# Exploring a nanobody's interface with a tetratricopeptide repeat protein

The target is a tetratricopeptide repeat-containing protein from Selenomonas ruminantium, or possibly one domain of it: MNDSKEVAAYFNRGVCYMQMKSYTNALNDFNVAITINPKFANGYLYYMRGNTYGILGDFDKAIVDHKKALEINPNFEEARRSLQADYENMKMRG

The starting binder is a nanobody: QVQLVESGGGLVQAGGSLRLSCAASGFTLSNHDVAWYRQAPGKEREWVAAINFIGGGTRYADSVKGRFTISRDNAKNTVYLQMNSLKPEDTAVYYCNVKRVSEGGVLENYWGQGTQVTVSA

The predicted pose of the binder on its target:
Amino acid sequence: MNDSKEVAAYFNRGVCYMQMKSYTNALNDFNVAITINPKFANGYLYYMRGNTYGILGDFDKAIVDHKKALEINPNFEEARRSLQADYENMKMRG
Amino acid sequence: QVQLVESGGGLVQAGGSLRLSCAASGFTLSNHDVAWYRQAPGKEREWVAAINFIGGGTRYADSVKGRFTISRDNAKNTVYLQMNSLKPEDTAVYYCNVKRVSEGGVLENYWGQGTQVTVSA
């Protein structure tokens, strides 16, 4: 099985769903992609799911995912900045 | 051909303003996060600002917050960095950056060539 091609298809559809503001469908696709290859795109997959959780106000799940992105790719500056924002948003909740 | 091209740099006196542009070709910015970085001589490249494609969220480095504004125009496939109240410390080459995922699942960084901003005292 070519995991890269299959994972890329779910990832790309998830991104399209995010652009359409169809966040539940985006999460479903990102979940499938993570199940197949959790290290896909060197942490970008977790970064995108974390961003989706953040938009939905689920900051604790956003934190988990952005931390996972940084575990996979410590040089992922966008994930680091998003994690900082997650902590700030969680403190202010509301 | 995927390209990012920065423009709008130049020489400006302290307190002045510049607007940088980052134009993309070969892909659409509407589904990509875009970041601005800068690199002063002898220093490492540092993150300045970013705009998410989802929700239009913006983030700024503490050193530029309140002075710089990032925005996007999806119809022009372009992201802007409005820089106000410029200081000599803002002197650097400014780069825009987009991360994209290849068909093979590789996370690729795309950078422009950079545009020089020089702020005189």

Residues are numbered sequentially along each chain, without an antibody numbering scheme. All structures and outcomes here come from computation, not from experiment.

The site is largely helical. The nanobody's CDR1 and CDR2 loops meet a patch around target M18 and Q19, while CDR3 lies against the target's aromatic F11, F40, Y44 and F76. Target E78 and R81 add charge. Each variant is compared with its parent, the best design so far.

## What does S30I do in CDR1?

It ranks worse. Binder S30 hydrogen-bonds to target Q19, whereas isoleucine can only rest against it, and binder F53 loses its own contact with that glutamine. The missing polar bond is a plausible cause. Serine stays.

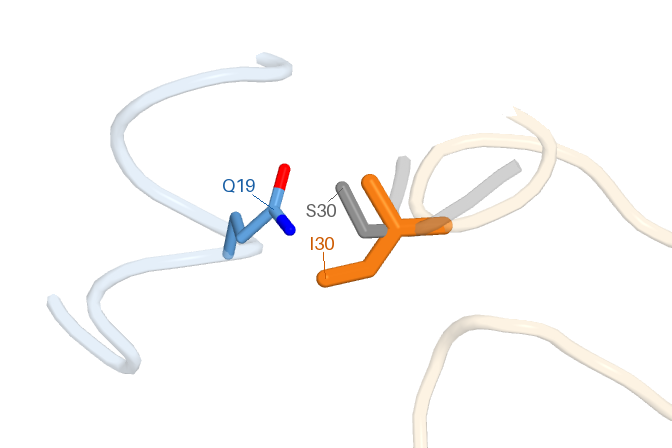
S30I beside target Q19, with the old side chain in gray, the new one in orange and the target in blue. Here and below, any dashes link polar atoms that lie close in one sampled model; the discussion ignores those that don't recur across predictions.

## How does K99L fare in CDR3?

The modelled interface deteriorates sharply. Binder K99 lies against target F76 and forms a salt bridge with E78. Leucine touches both and adds target Y44, but has no charge to offer. Extra nonpolar contact apparently cannot replace the ion pair, and lysine is kept.

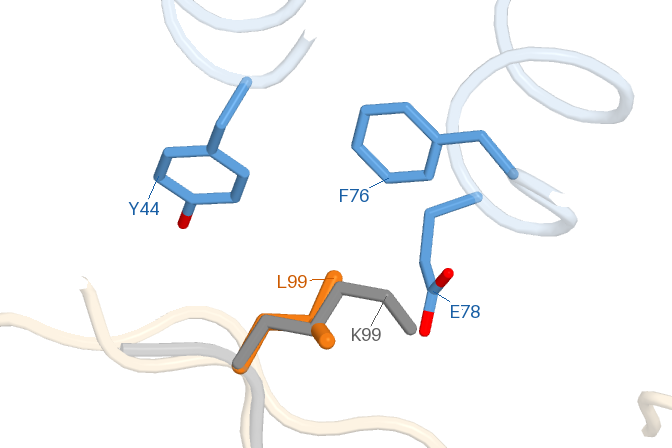
K99L with target Y44, F76 and E78.

## And what about K99P?

This variant also ranks far worse and is dropped. It has no reliable predicted placement, so there are no new contacts to inspect. Proline removes the charge facing target E78 and restricts the backbone, and either could matter.

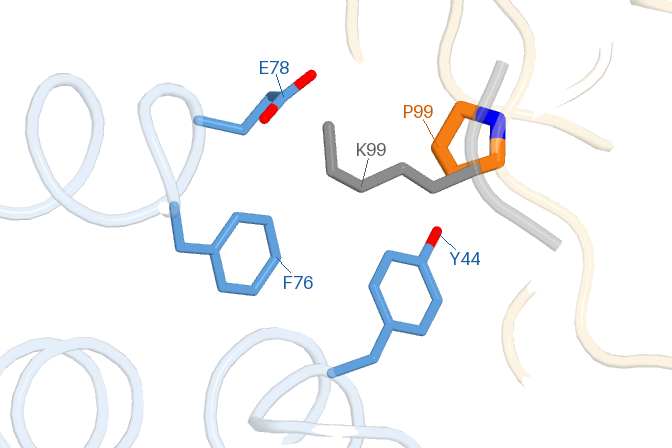
K99P with target Y44, F76 and E78.

## What happens with K99Y/V101I/L107E?

The result is far worse than the parent, with no dependable pose. These CDR3 mutations remove the lysine's salt bridge and alter two hydrophobic contacts: binder V101 against target F11, F40, A41 and Y44, and binder L107 against target A41, N42 and Y44. Their effects cannot be separated, and none is retained.

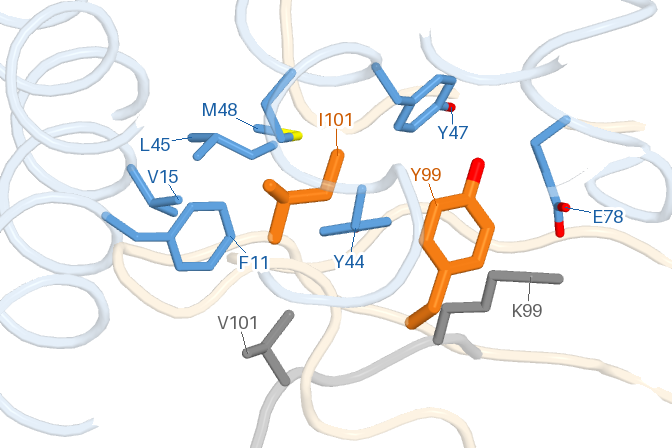
V101I and K99Y laid onto the parent's pose, near target F11, Y44, Y47 and E78.

## What does I54Y do in CDR2?

The modelled interface improves. Binder I54 sits against target M18, Q19, Y23 and I55. Tyrosine keeps only the methionine contact but reaches target N51, touching it and forming a hydrogen bond. A large ring with a polar tip seems to suit this mixed surface. The variant becomes the parent.

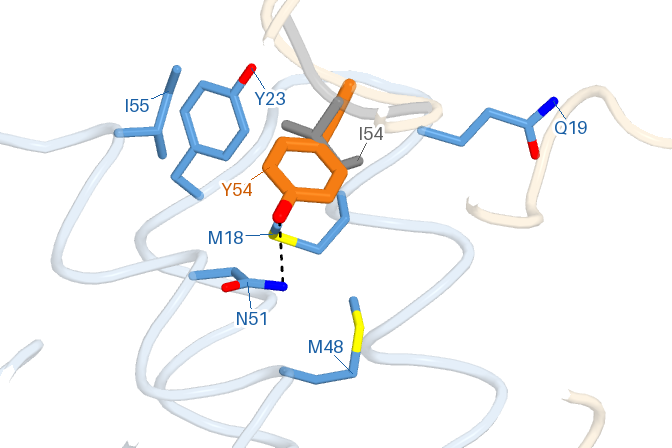
I54Y among target M18, Q19, Y23, N51 and I55.

## How does V101T compare?

It ranks worse, so valine remains. Threonine at this CDR3 position still meets target F11, A41 and Y44, but loses F40. The two side chains are nearly the same shape, which suggests that this aromatic patch prefers a methyl group to a hydroxyl.

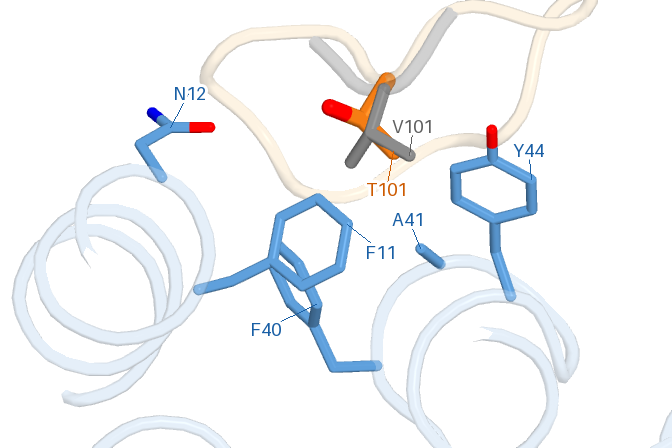
V101T with target F11, F40, A41 and Y44.

## What comes of L107H?

The modelled interface deteriorates severely, and leucine is kept. The parent's L107 nestles against target A41, N42 and Y44, while the variant cannot be placed with confidence. Histidine's flat, polar ring may be a poor substitute for an aliphatic side chain here.

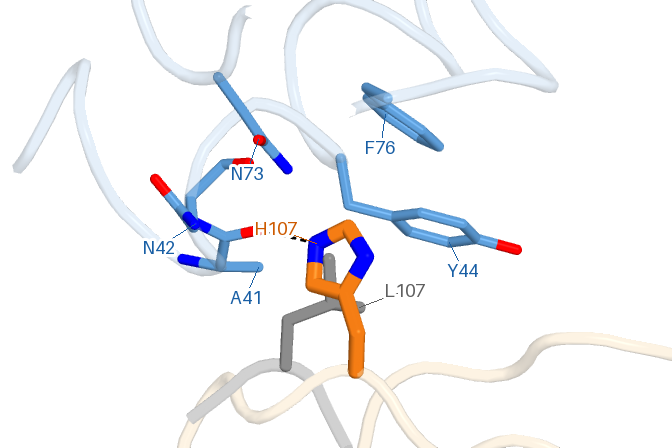
L107H near target A41, N42, Y44 and F76.

## What is the effect of Y54P/G55R?

The ranking is essentially unchanged, and the parent stands. In CDR2, proline gives up the hydrogen bond to target N51 but touches target M18 and I55. Arginine also leans on that isoleucine, which glycine only grazed. Gains may offset losses, though the pair does not reveal what either mutation does alone.

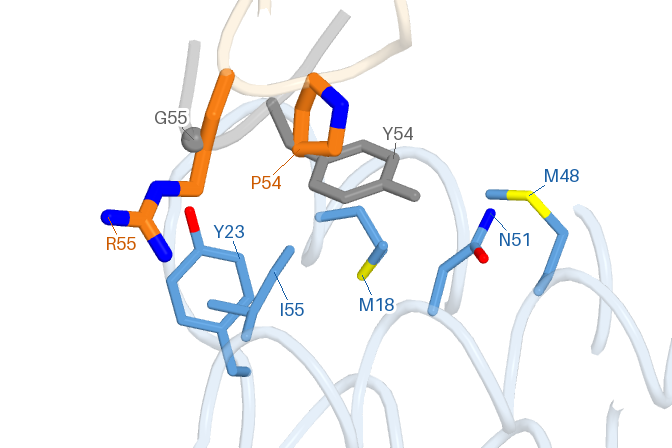
Y54P/G55R with target M18, Y23, N51 and I55.

## Where does E103H/L107Y rank?

Far worse than the parent, and without a trustworthy pose, so it is discarded. Binder E103 only brushes target S4, K5 and A8, whereas binder L107 is well seated. That makes the bulky tyrosine the likelier cause, although this variant does not isolate it.

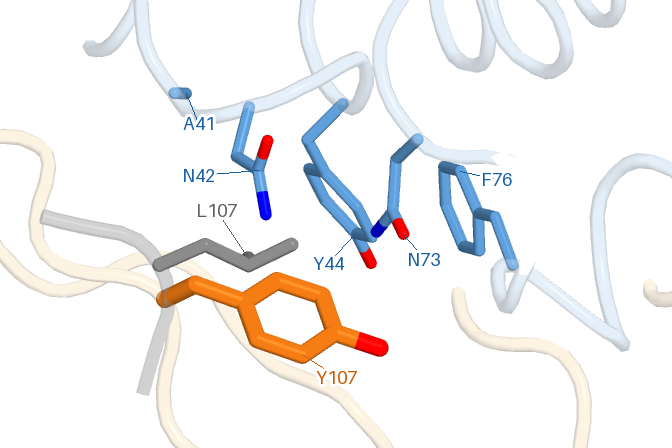
L107Y near target A41, N42, Y44 and F76.

## What follows from N31V/V106T?

This pair ranks better and is carried forward. In CDR1, N31 makes only glancing contact with target V15 and Q19, while valine settles against target M18 and Q19. Binder position 106, in CDR3, has no consistent contact before or after.

The nanobody also shifts. Binder T28 replaces S30 as the hydrogen-bond partner of target Q19, and framework W47 leaves target E77 and R81. Binder Y54 now hydrogen-bonds to target D86 and N89. Valine's nonpolar contact is an appealing explanation, but the gain belongs to both mutations and the pose they produce.

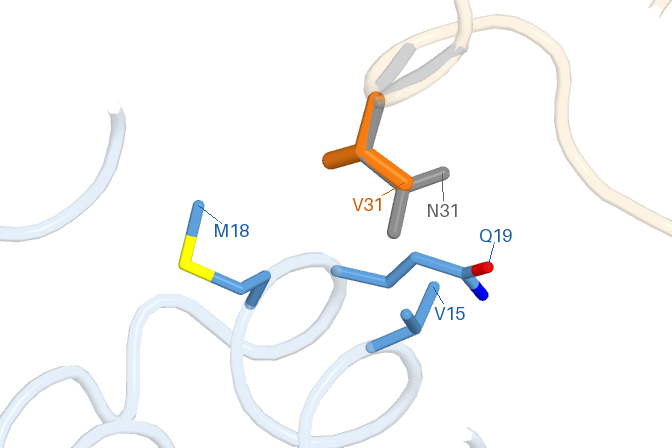
N31V with target V15, M18 and Q19, the old binder laid onto the new pose.

## How does G57S turn out?

The modelled interface deteriorates, so glycine stays in CDR2. It skims target R81, while serine has no lasting contact. Elsewhere, binder V101 loses a backbone hydrogen bond to target N12 and binder K99 gains one to target Y44. These mixed changes do not clearly explain the result.

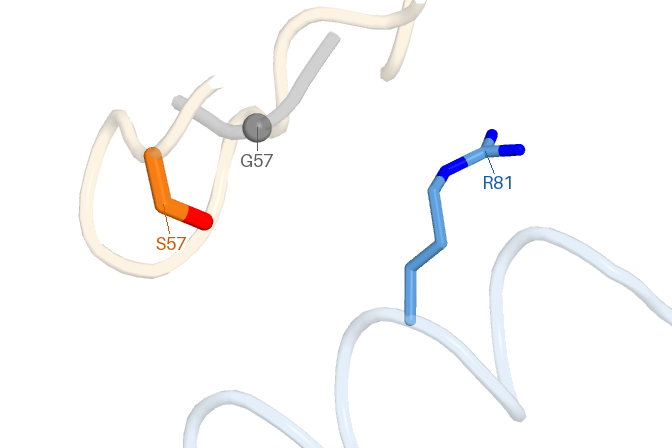
G57S beside target R81.

## What does N52L/Y54G/K99R change?

It ranks worse and is set aside. Binder N52 hydrogen-bonds to target S82 and the backbone of E78, bonds that leucine's side chain cannot make. Glycine at binder position 54 trades tyrosine's broad contacts for a backbone hydrogen bond to target Y23, and the pose moves. Arginine preserves the salt bridge to target E78, so suspicion falls more on the CDR2 mutations.

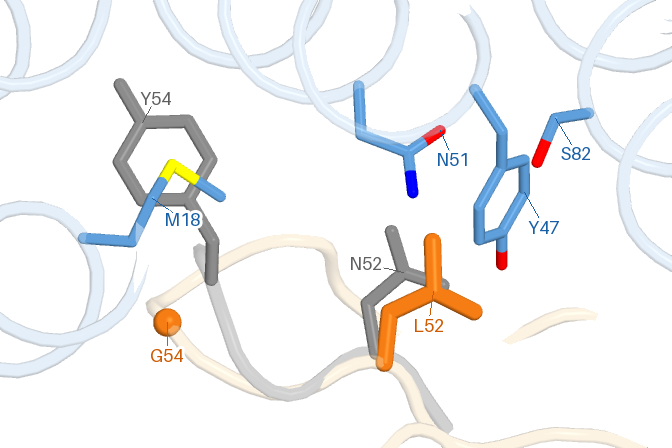
Y54G and N52L with target M18, Y47, N51 and S82, the old binder laid onto the new pose.

## How does A50V/N52S/E103S fare?

The modelled interface improves, giving a new parent. In CDR2, valine reaches target R81 where alanine had no regular contact. Binder S52 surrenders asparagine's hydrogen bonds and scarcely meets that arginine, while S103 in CDR3 makes no stable contact.

As the pose adjusts, binder D33 leaves target Y47 and forms a salt bridge with R81. Binder H32 and R59 gain hydrogen bonds to target Y44 and Q84, respectively. This rearrangement may outweigh the lost bonds, but no single mutation can take the credit.

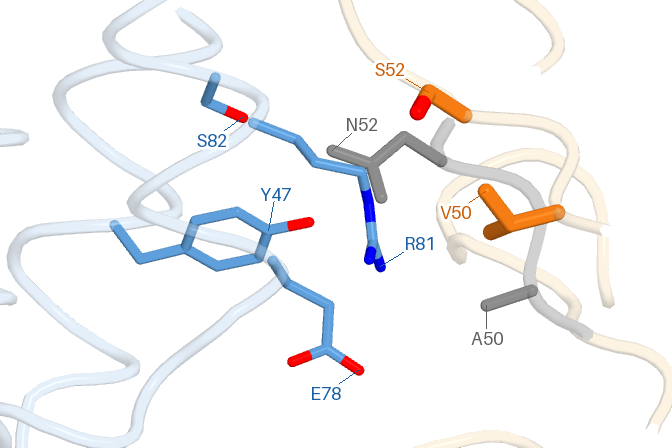
N52S and A50V with target Y47, E78, R81 and S82.

## What happens with V50A/Y54V?

It ranks far worse, and neither mutation is kept. Alanine still touches target R81. Binder Y54, however, spans target N51, G54, I55, H66, S82, A85 and D86, with hydrogen bonds to D86 and N89. Valine reaches only target N51 and I55. Losing tyrosine's reach and hydroxyl probably matters most, though V50A may contribute.

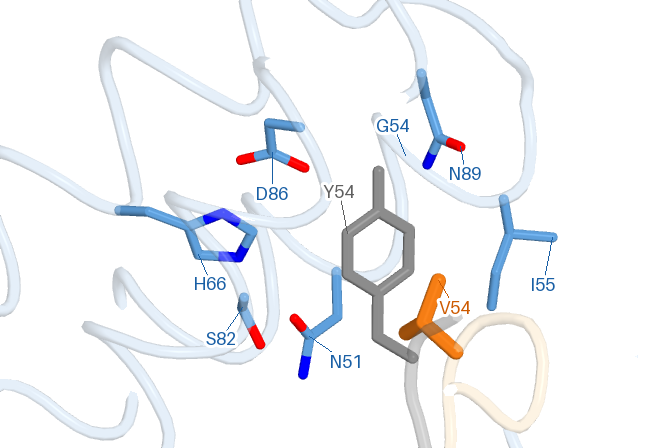
Y54V among target N51, I55, H66, S82, D86 and N89.

## What does R59T do?

The ranking holds about level, and the parent is retained. Binder R59, in CDR2, lies along target R81 and hydrogen-bonds to Q84, and threonine does neither. These contacts seem to add little on balance: a visible hydrogen bond need not be an important one.

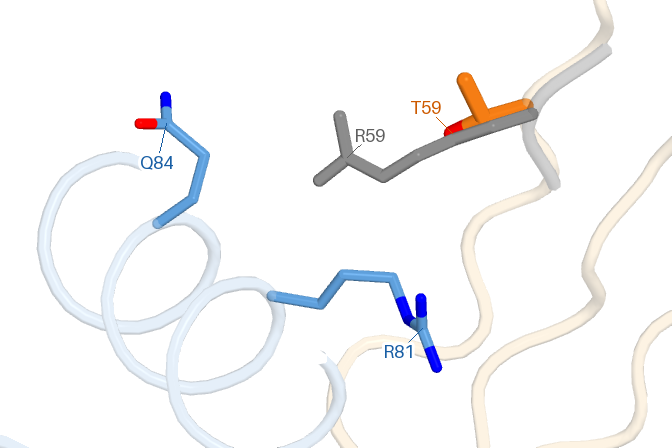
R59T with target R81 and Q84.

## How does V31K/V50A/Y54I compare?

The modelled interface deteriorates markedly. In a shifted pose, binder K31 keeps target Q19 but loses M18, and binder A50 lets go of target R81. Binder I54 returns to its original patch, without tyrosine's bonds to target D86 and N89. Each loss could contribute, and the parent stays.

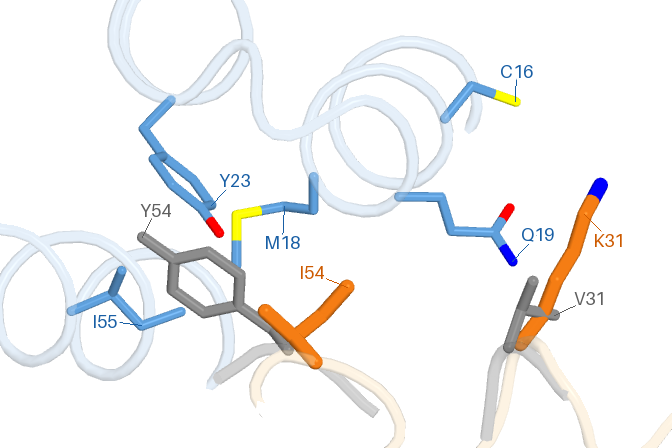
Y54I and V31K with target M18, Q19, Y23 and I55, the old binder laid onto the new pose.

## N31V/A50V/N52S/I54Y/E103S/V106T together

The best design combines I54Y, N31V/V106T and A50V/N52S/E103S. It ranks far better than the start, and its interface is predicted with confidence.

Its sequence is: QVQLVESGGGLVQAGGSLRLSCAASGFTLSVHDVAWYRQAPGKEREWVAVISFYGGGTRYADSVKGRFTISRDNAKNTVYLQMNSLKPEDTAVYYCNVKRVSSGGTLENYWGQGTQVTVSA

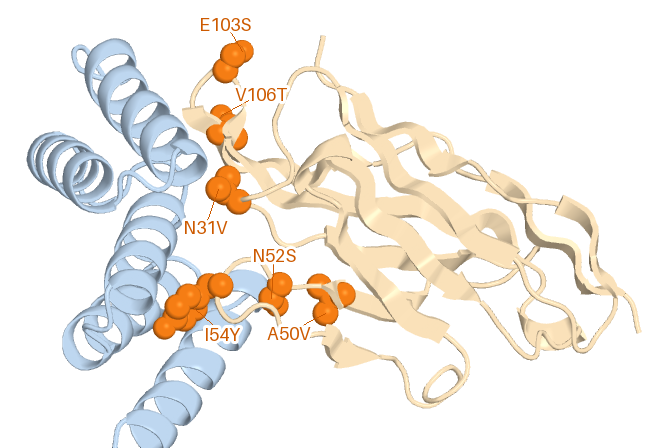
The final complex, with the target in pale blue, the binder in pale orange and side chains that differ from the start as orange spheres.

## What does this target want from a binder?

In CDR3, the predictions favor a positive charge at position 99 facing target E78, valine at 101 against target F11, F40 and Y44, and leucine at 107 by target Y44 and F76.

In CDR2, they favor tyrosine at 54, which combines broad contact with hydrogen bonds to target D86 and N89. Smaller residues there accompany worse rankings in the later parents, although Y54P/G55R breaks even earlier. Valines at binder positions 31 and 50 appear to suit target M18 and R81, with binder D33 pairing with that arginine, but this evidence comes only from combined mutations. Binder position 59 tolerates threonine.

The predictions argue against removing the charge at binder position 99 or placing more polar side chains at 101 and 107. S30I and G57S are also best avoided, at least in the parents where they are tested.